The target is a DUF5611 family protein from Archaea.

Target sequence: MKFDIKRGHGSSLEGDGLRKLMQDILGPVKEKDDGTLVTSFGATTQFEVKMLSKTVLSVVSESDKKASPEAMGESSKKYNKFMEAATGFNSKERTKRLKKKAKDGKL

Starting binder sequence: QDFDDLDLDPIASSLAAQAVKRVENGDLEEFFKDFEEDEVLIIFDNLMLFYNDFSEEAKEKIVKWIVEEIPDQ

Structure prediction before any mutation:
């Protein structure tokens, strides 16, 4: 899934910025050969993040639908905190932007 | 504790997991009917935690739902 990064926010993610942000909020980070950063947290078994441009963040996520309520809560809390810190948009703004992309055929 | 007044961030992924089954059964409107618009936006965003676990049919239903049923406001 491709998420917009608020204008001027992407510079904070360049270099080691994205890796450090993931480590601070989510947990230990591994890097794939293509530069995609990978972590796990709570019920989220695989969380793959890559900055595609200064304005576009790619996020691919797999989660355990049968996880405990506690693990689910950790996933939600960390996901929301990380995504707002990384993109500059909160959950409501991200959903509205995804709606616009879906209407434009660009999801 | 009033459910309508809960901070949804800690439970949004649990509610999103419940919504996943409703997407596959075509019952997503019934699941969301009792939530306020802002709550729907938050819960729906957390569906992205499960996006790669959805079938292609379920992904299409999510896209249809976000375009047609989620409020523009």
């Amino acid at each position: 899934m491709k998420f917009d990064i608020k204008r001027g926010h992407g510079s904070s993610l360049e270099g080691d910025g994205l890796r450090k942000l993931m480590q601070d909020i989510l947990g230990p980070v591994k890097e794939k050969d293509d530069g995609t950063l990978v972590t796990s947290f709570g019920a989220t078994t695989q969380f793959e993040v890559k900055m595609l441009s200064k304005t576009v963040l790619s996020v691919v996520s797999e989660s355990d639908k049968k996880a405990s309520p506690e693990a689910m809560g950790e996933s939600s809390k960390k996901y929301n905190k990380f995504m707002e810190a990384a993109t500059g948009f909160n959950s409501k703004e991200r959903t509205k932007r995804l709606k616009k992309k879906a209407k434009d055929g660009k999801l | 504790q009033d459910f309508d007044d809960l901070d949804l961030d800690p439970i949004a992924s649990s509610l999103a997991a419940q919504a996943v089954k409703r997407v596959e059964n075509g019952d997503l409107e019934e699941f969301f009917k009792d939530f306020e618009e802002d709550e729907v936006l938050i819960i729906f965003d957390n569906l992205m935690l499960f996006y790669n676990d959805f079938s292609e049919e379920a992904k299409e239903k999510i896209v249809k739902w976000i375009v047609e049923e989620i409020p523009d406001q």

All structures and effects on binding described here are computed predictions, not measurements.

The first variant is L41->E, in binder helix 3, where the leucine rests against target K92, T95 and K96. Judged against the starting design, our baseline, the predicted effect on binding is a reduction. Glutamate keeps K92 and T95 but loses K96, suggesting that these lysines offer nonpolar packing that an opposite charge cannot replace.

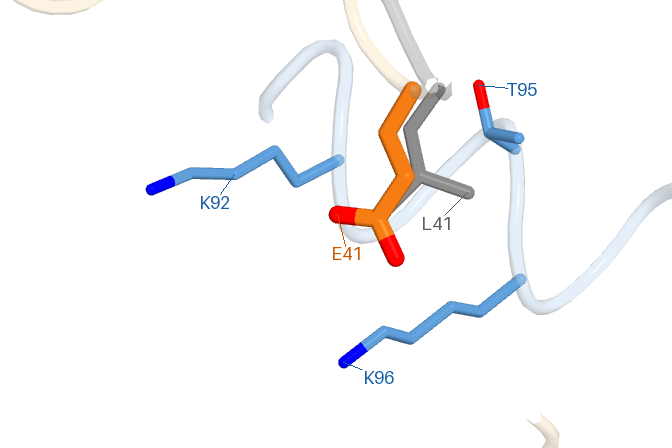
L41->E beside target K92, T95 and K96, with the old side chain gray, the new one orange and target residues blue. The close-ups each come from a single predicted structure, whose polar contacts are dashed; only those that persist from model to model count as bonds in the text.

In A16->L/I66->L, the helix 1 alanine has no stable contact, while the helix 4 isoleucine touches target L98 and K99. Carrying both replacements, the binder is improved in predicted binding and becomes the baseline. L16 reaches target M72, L66 adds target A102, and binder E24 pairs with target K65. Extra nonpolar packing plausibly helps, though neither replacement can be credited alone.

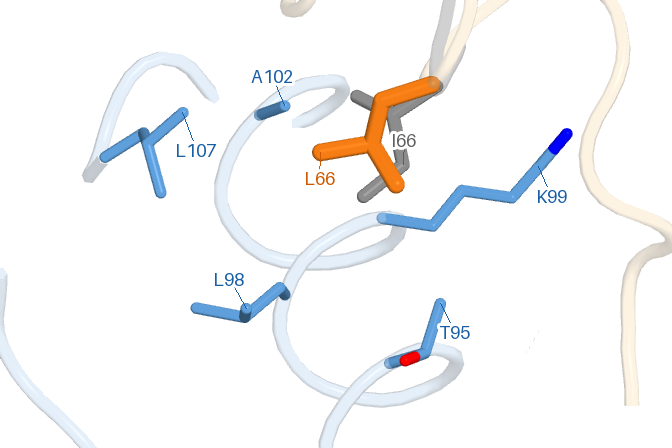
I66->L with target T95, L98, K99, A102 and L107.

We try V67->I, enlarging a helix 4 residue that lies against target A102 and K103. Modelled binding holds steady, and the baseline stays. The contacts are unchanged, so the added carbon apparently finds nothing to fill.

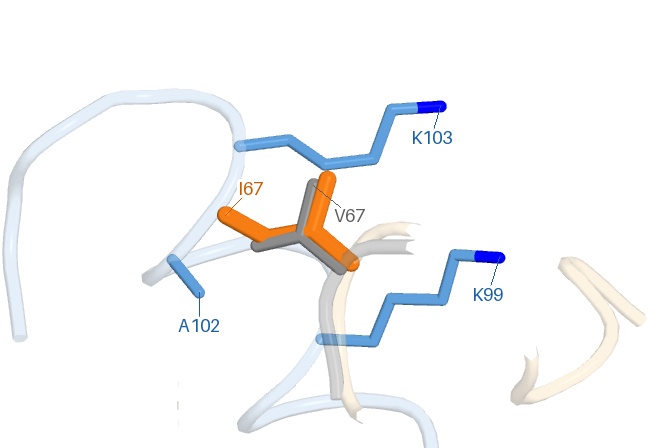
V67->I with target K99, A102 and K103.

I11->P alters a binder loop residue with no lasting target contact. The predicted effect is neutral, and valuable packing is neither lost nor made at this position, so isoleucine stays. Elsewhere, binder D4 meets target K77 without evident benefit.

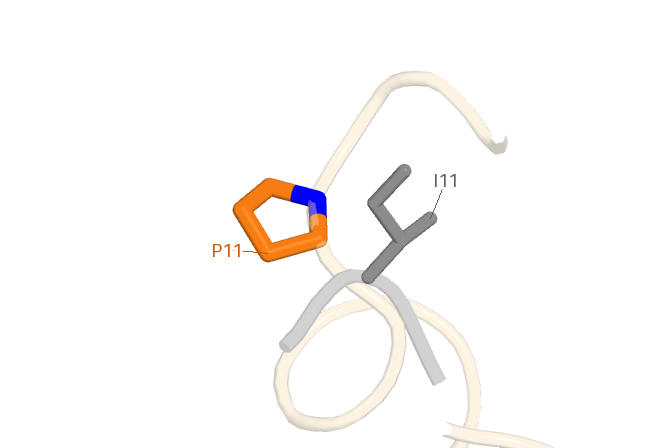
I11->P, with no target residue near enough to draw.

E37->S shortens a helix 3 glutamate that only grazes target K96. The binder is unchanged in predicted binding, and the baseline stands. Serine makes no stable contact, implying that the glutamate contributes little.

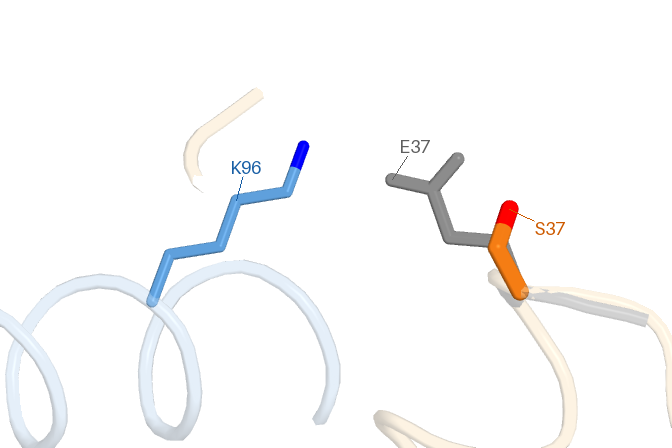
E37->S beside target K96.

In S13->V/L49->Y, the helix 1 serine touches target P69, and the helix 3 leucine nestles against target F47, S75 and Y79. Modelled binding drops sharply, and the pair is discarded. V13 still touches P69. Y49 adds target T44 and S61 as packing partners but loses the backbone hydrogen bonds to target S61 and S63. The ring may be too bulky, although this pair cannot assign blame.

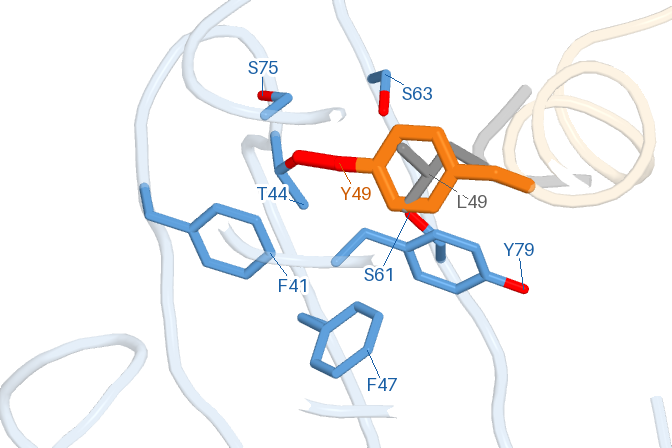
L49->Y among target F41, T44, F47, S61, S63, S75 and Y79.

F50->R/F54->Y changes two binder phenylalanines: F50 in helix 3 covers target S63, D64, K65 and M72, and F54 in the following loop touches K65. The predicted effect is a reduction, so both phenylalanines stay. Arginine only brushes the surface, tyrosine loses contact, and binder V20 and E24 leave K65. The nonpolar cluster around that lysine probably comes apart.

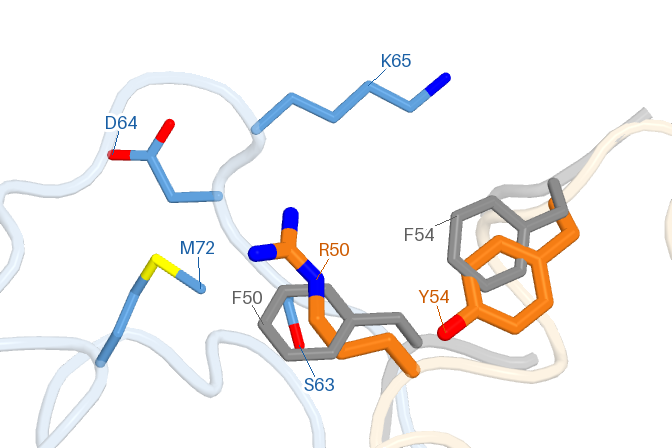
F50->R/F54->Y with target S63, D64, K65 and M72.

L49->Y now comes alone, replacing the leucine beside target F47, S75 and Y79. The binder is severely impaired in predicted binding, and leucine stays. Tyrosine again hydrogen-bonds to target T44 while losing the backbone bonds to target S61 and S63. This replacement suffices for a large loss, probably by pushing the binder backbone out of position.

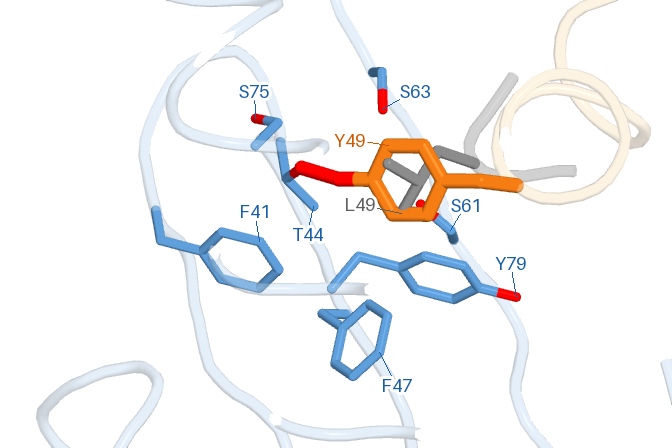
L49->Y alone, with target F41, T44, F47, S61, S63, S75 and Y79.

We try S13->G, removing the side chain that touches target P69. Modelled binding rises, making this the baseline. Glycine only skims target P69, M72 and G73, but binder D9, P10 and I11 now reach target S91, K77 and S76, respectively. The extra room or flexibility may let the preceding loop settle against the target.

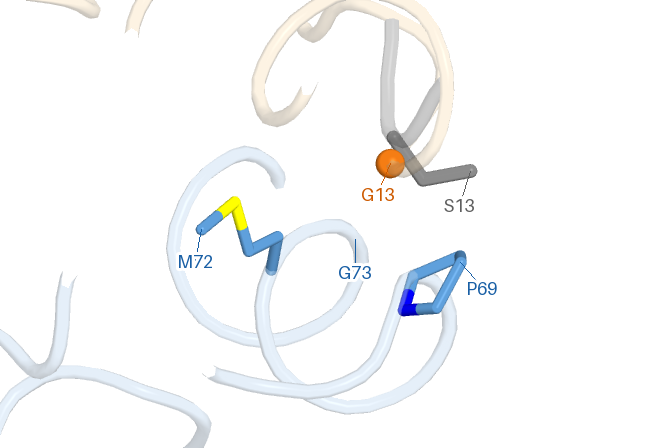
S13->G near target P69, M72 and G73.

In D53->S/V67->I, the helix 3 aspartate touches target S63 and K65 and sits near the like-charged target E62; the valine touches target A102 and K103. The predicted effect is neutral, and neither is kept. S53 preserves the hydrogen bonds to S63 and K65 but gives up packing, perhaps offsetting any relief from repulsion. I67 matches valine's contacts.

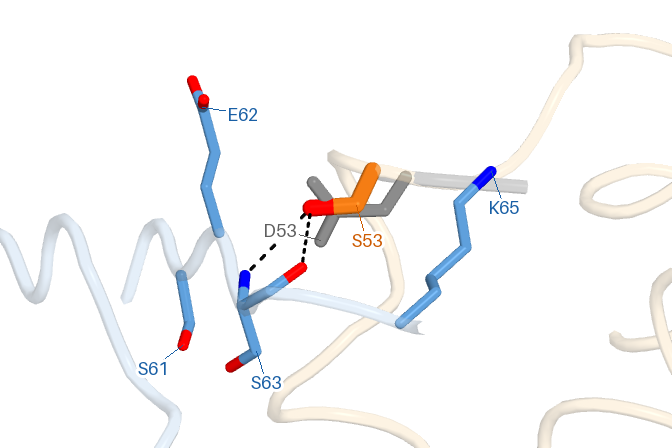
D53->S with target S61, E62, S63 and K65.

I11->T/E24->Q changes a loop residue whose backbone bonds to target S76 and a helix 1 residue forming a salt bridge with target K65. The binder is unchanged in predicted binding, so the baseline remains. T11 loses contact, while Q24 packs against and hydrogen-bonds to K65. A neutral polar partner seems adequate for this lysine.

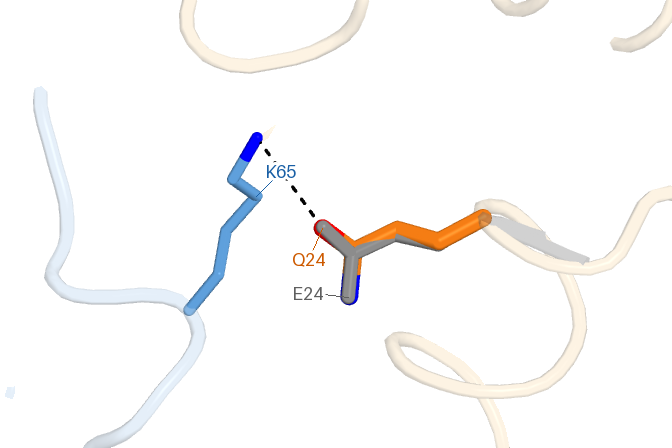
E24->Q beside target K65.

We try L6->F/L16->E, where loop residue L6 touches target K81 and L16 covers target M72. Modelled binding falls steeply, and both leucines stay. F6 makes no stable contact, E16 trades M72 for a hydrogen bond to target S76, and binder residues 9 to 11 lose their contacts. A carboxylate is probably a poor partner for methionine, though either replacement could contribute.

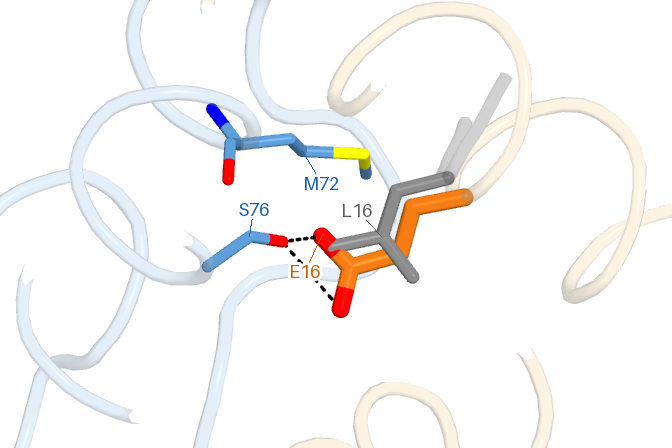
L16->E with target M72 and S76.

In D38->N/L66->I, the helix 3 aspartate forms a salt bridge with target K92, and the leucine touches target L98, K99 and A102. The predicted effect is neutral, leaving the baseline in place. N38 retains packing without the salt bridge, and I66 loses A102. Both contacts appear dispensable, hinting that A16->L mattered more in the earlier paired gain.

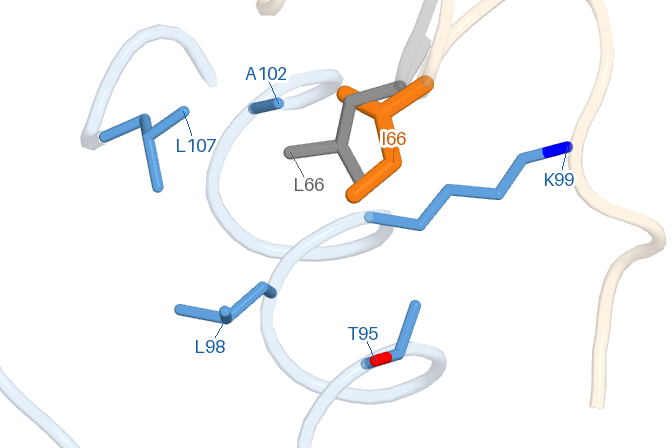
L66->I with target T95, L98, K99, A102 and L107.

Y51->S/D72->L replaces a helix 3 tyrosine lying against target M1 and a tail aspartate paired with target K99 and K103. The binder is impaired in predicted binding, and the pair is dropped. S51 leaves M1 for hydrogen bonds to the backbone of target S61, while L72 touches both lysines without balancing their charge. Lost aromatic packing, lost salt bridges or both could be responsible.

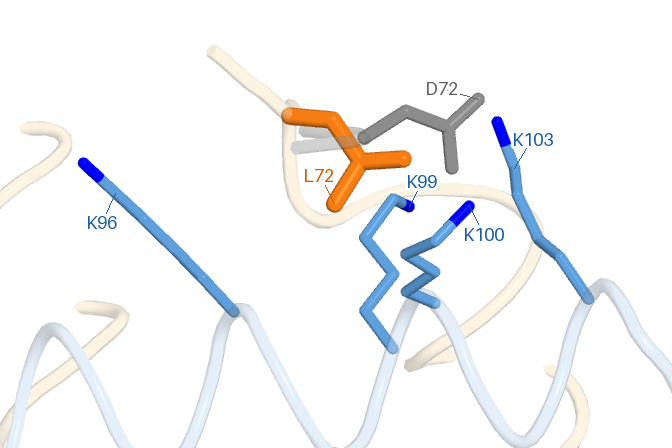
D72->L with target K96, K99, K100 and K103.

We try D9->S/I11->Y in the binder loop, where D9 hydrogen-bonds to target S91 and I11 to target S76. Modelled binding holds steady, and the baseline is retained. Neither new residue makes a lasting contact. These loop bonds therefore seem optional, and may not explain the benefit of G13.

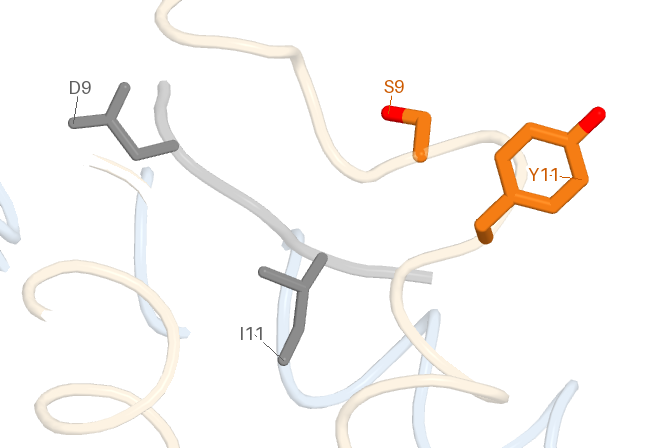
D9->S/I11->Y, with the old binder superposed on the new pose and no target residue near enough to draw.

L6->F alone replaces the leucine touching target K81. The predicted effect is neutral, and leucine is kept. Phenylalanine loses that contact at no apparent cost, which points to L16->E as the main cause of the earlier steep fall.

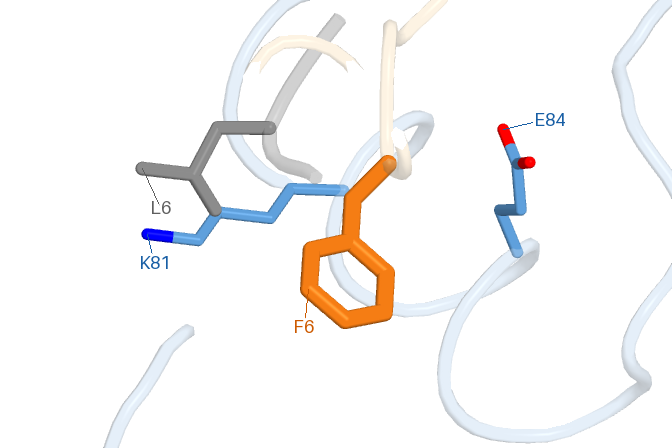
L6->F near target K81 and E84.

In M48->N/L49->E, both in helix 3, methionine touches target M1, and leucine sits against target F47, S75 and Y79. The binder is greatly impaired in predicted binding, so the baseline stands. N48 still touches M1, but E49 abandons leucine's packing partners and hydrogen-bonds to target S61 and S63. Charge probably suits this largely nonpolar pocket poorly, though N48 may share the blame.

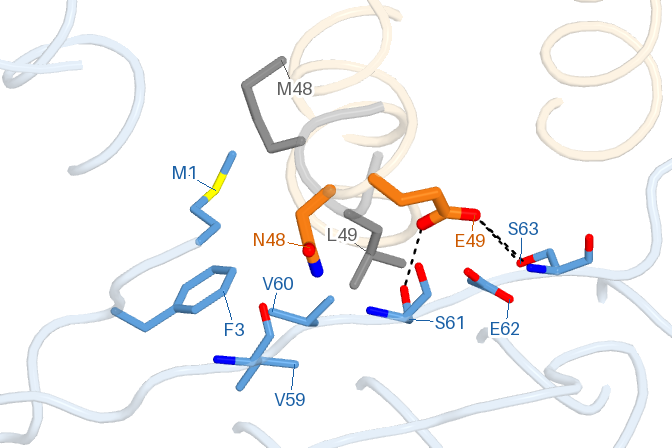
M48->N/L49->E with target M1, F3 and V59 to S63, the old binder superposed on the new pose.

We try L49->I/V67->W, changing that pocket leucine and the valine against target A102 and K103. Modelled binding drops, and neither is adopted. I49 keeps its backbone bonds and target Y79 but loses target F47 and S75, while W67 keeps A102 and loses K103. Isoleucine's branching may fit the pocket less well, or tryptophan may be too large for its site.

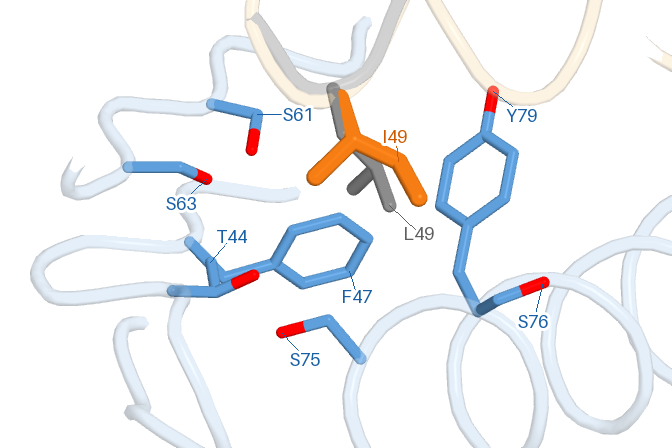
L49->I with target T44, F47, S61, S63, S75, S76 and Y79.

L41->Q/L66->R replaces the leucines against target K92, T95 and K96 and target L98, K99 and A102, respectively. The predicted effect is a large reduction, and the pair is rejected. Q41 retains only T95, and R66 only L98. Both lose nonpolar packing, and arginine may also be repelled by the nearby lysines; their separate shares are unknown.

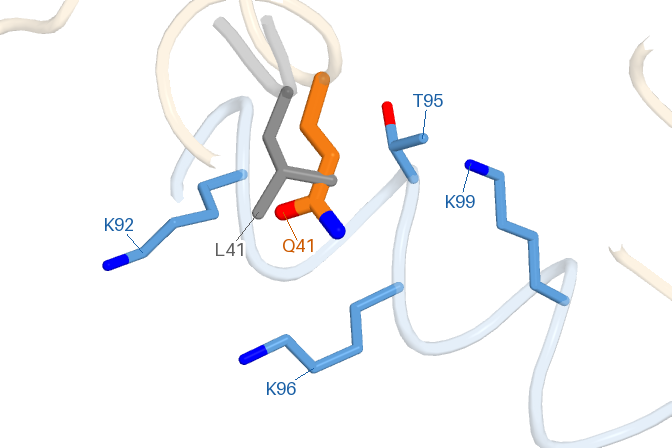
L41->Q with target K92, T95, K96 and K99.

The best design carries A16->L/I66->L/S13->G and is predicted to bind far better than the start, with a confidently modelled interface.

Final binder sequence: QDFDDLDLDPIAGSLLAQAVKRVENGDLEEFFKDFEEDEVLIIFDNLMLFYNDFSEEAKEKIVKWLVEEIPDQ

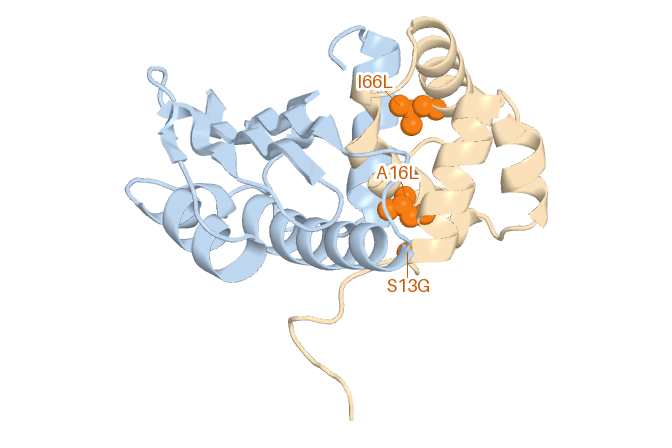
The whole final complex, with the target pale blue, the binder pale orange and side chains that differ from the start as orange spheres.

The predictions favor well-fitted nonpolar side chains at the heart of this interface: binder L49 against target F47, S75 and Y79, with its backbone bonded to target S61 and S63; binder L41 along target K92, T95 and K96; and binder L16 over target M72. Glycine is favored at binder position 13. Paired replacements also support leucine or isoleucine at binder position 66, phenylalanines at 50 and 54 near target K65, and keeping binder Y51 and D72. Binder positions 6, 9, 11, 24, 37, 38 and 53 tolerate the milder or peripheral changes tried there, and 67 accepts valine or isoleucine. The predictions argue against tyrosine at 49 and against charged or polar substitutes for the packing leucines, even where nearby target lysines seem to invite an acid.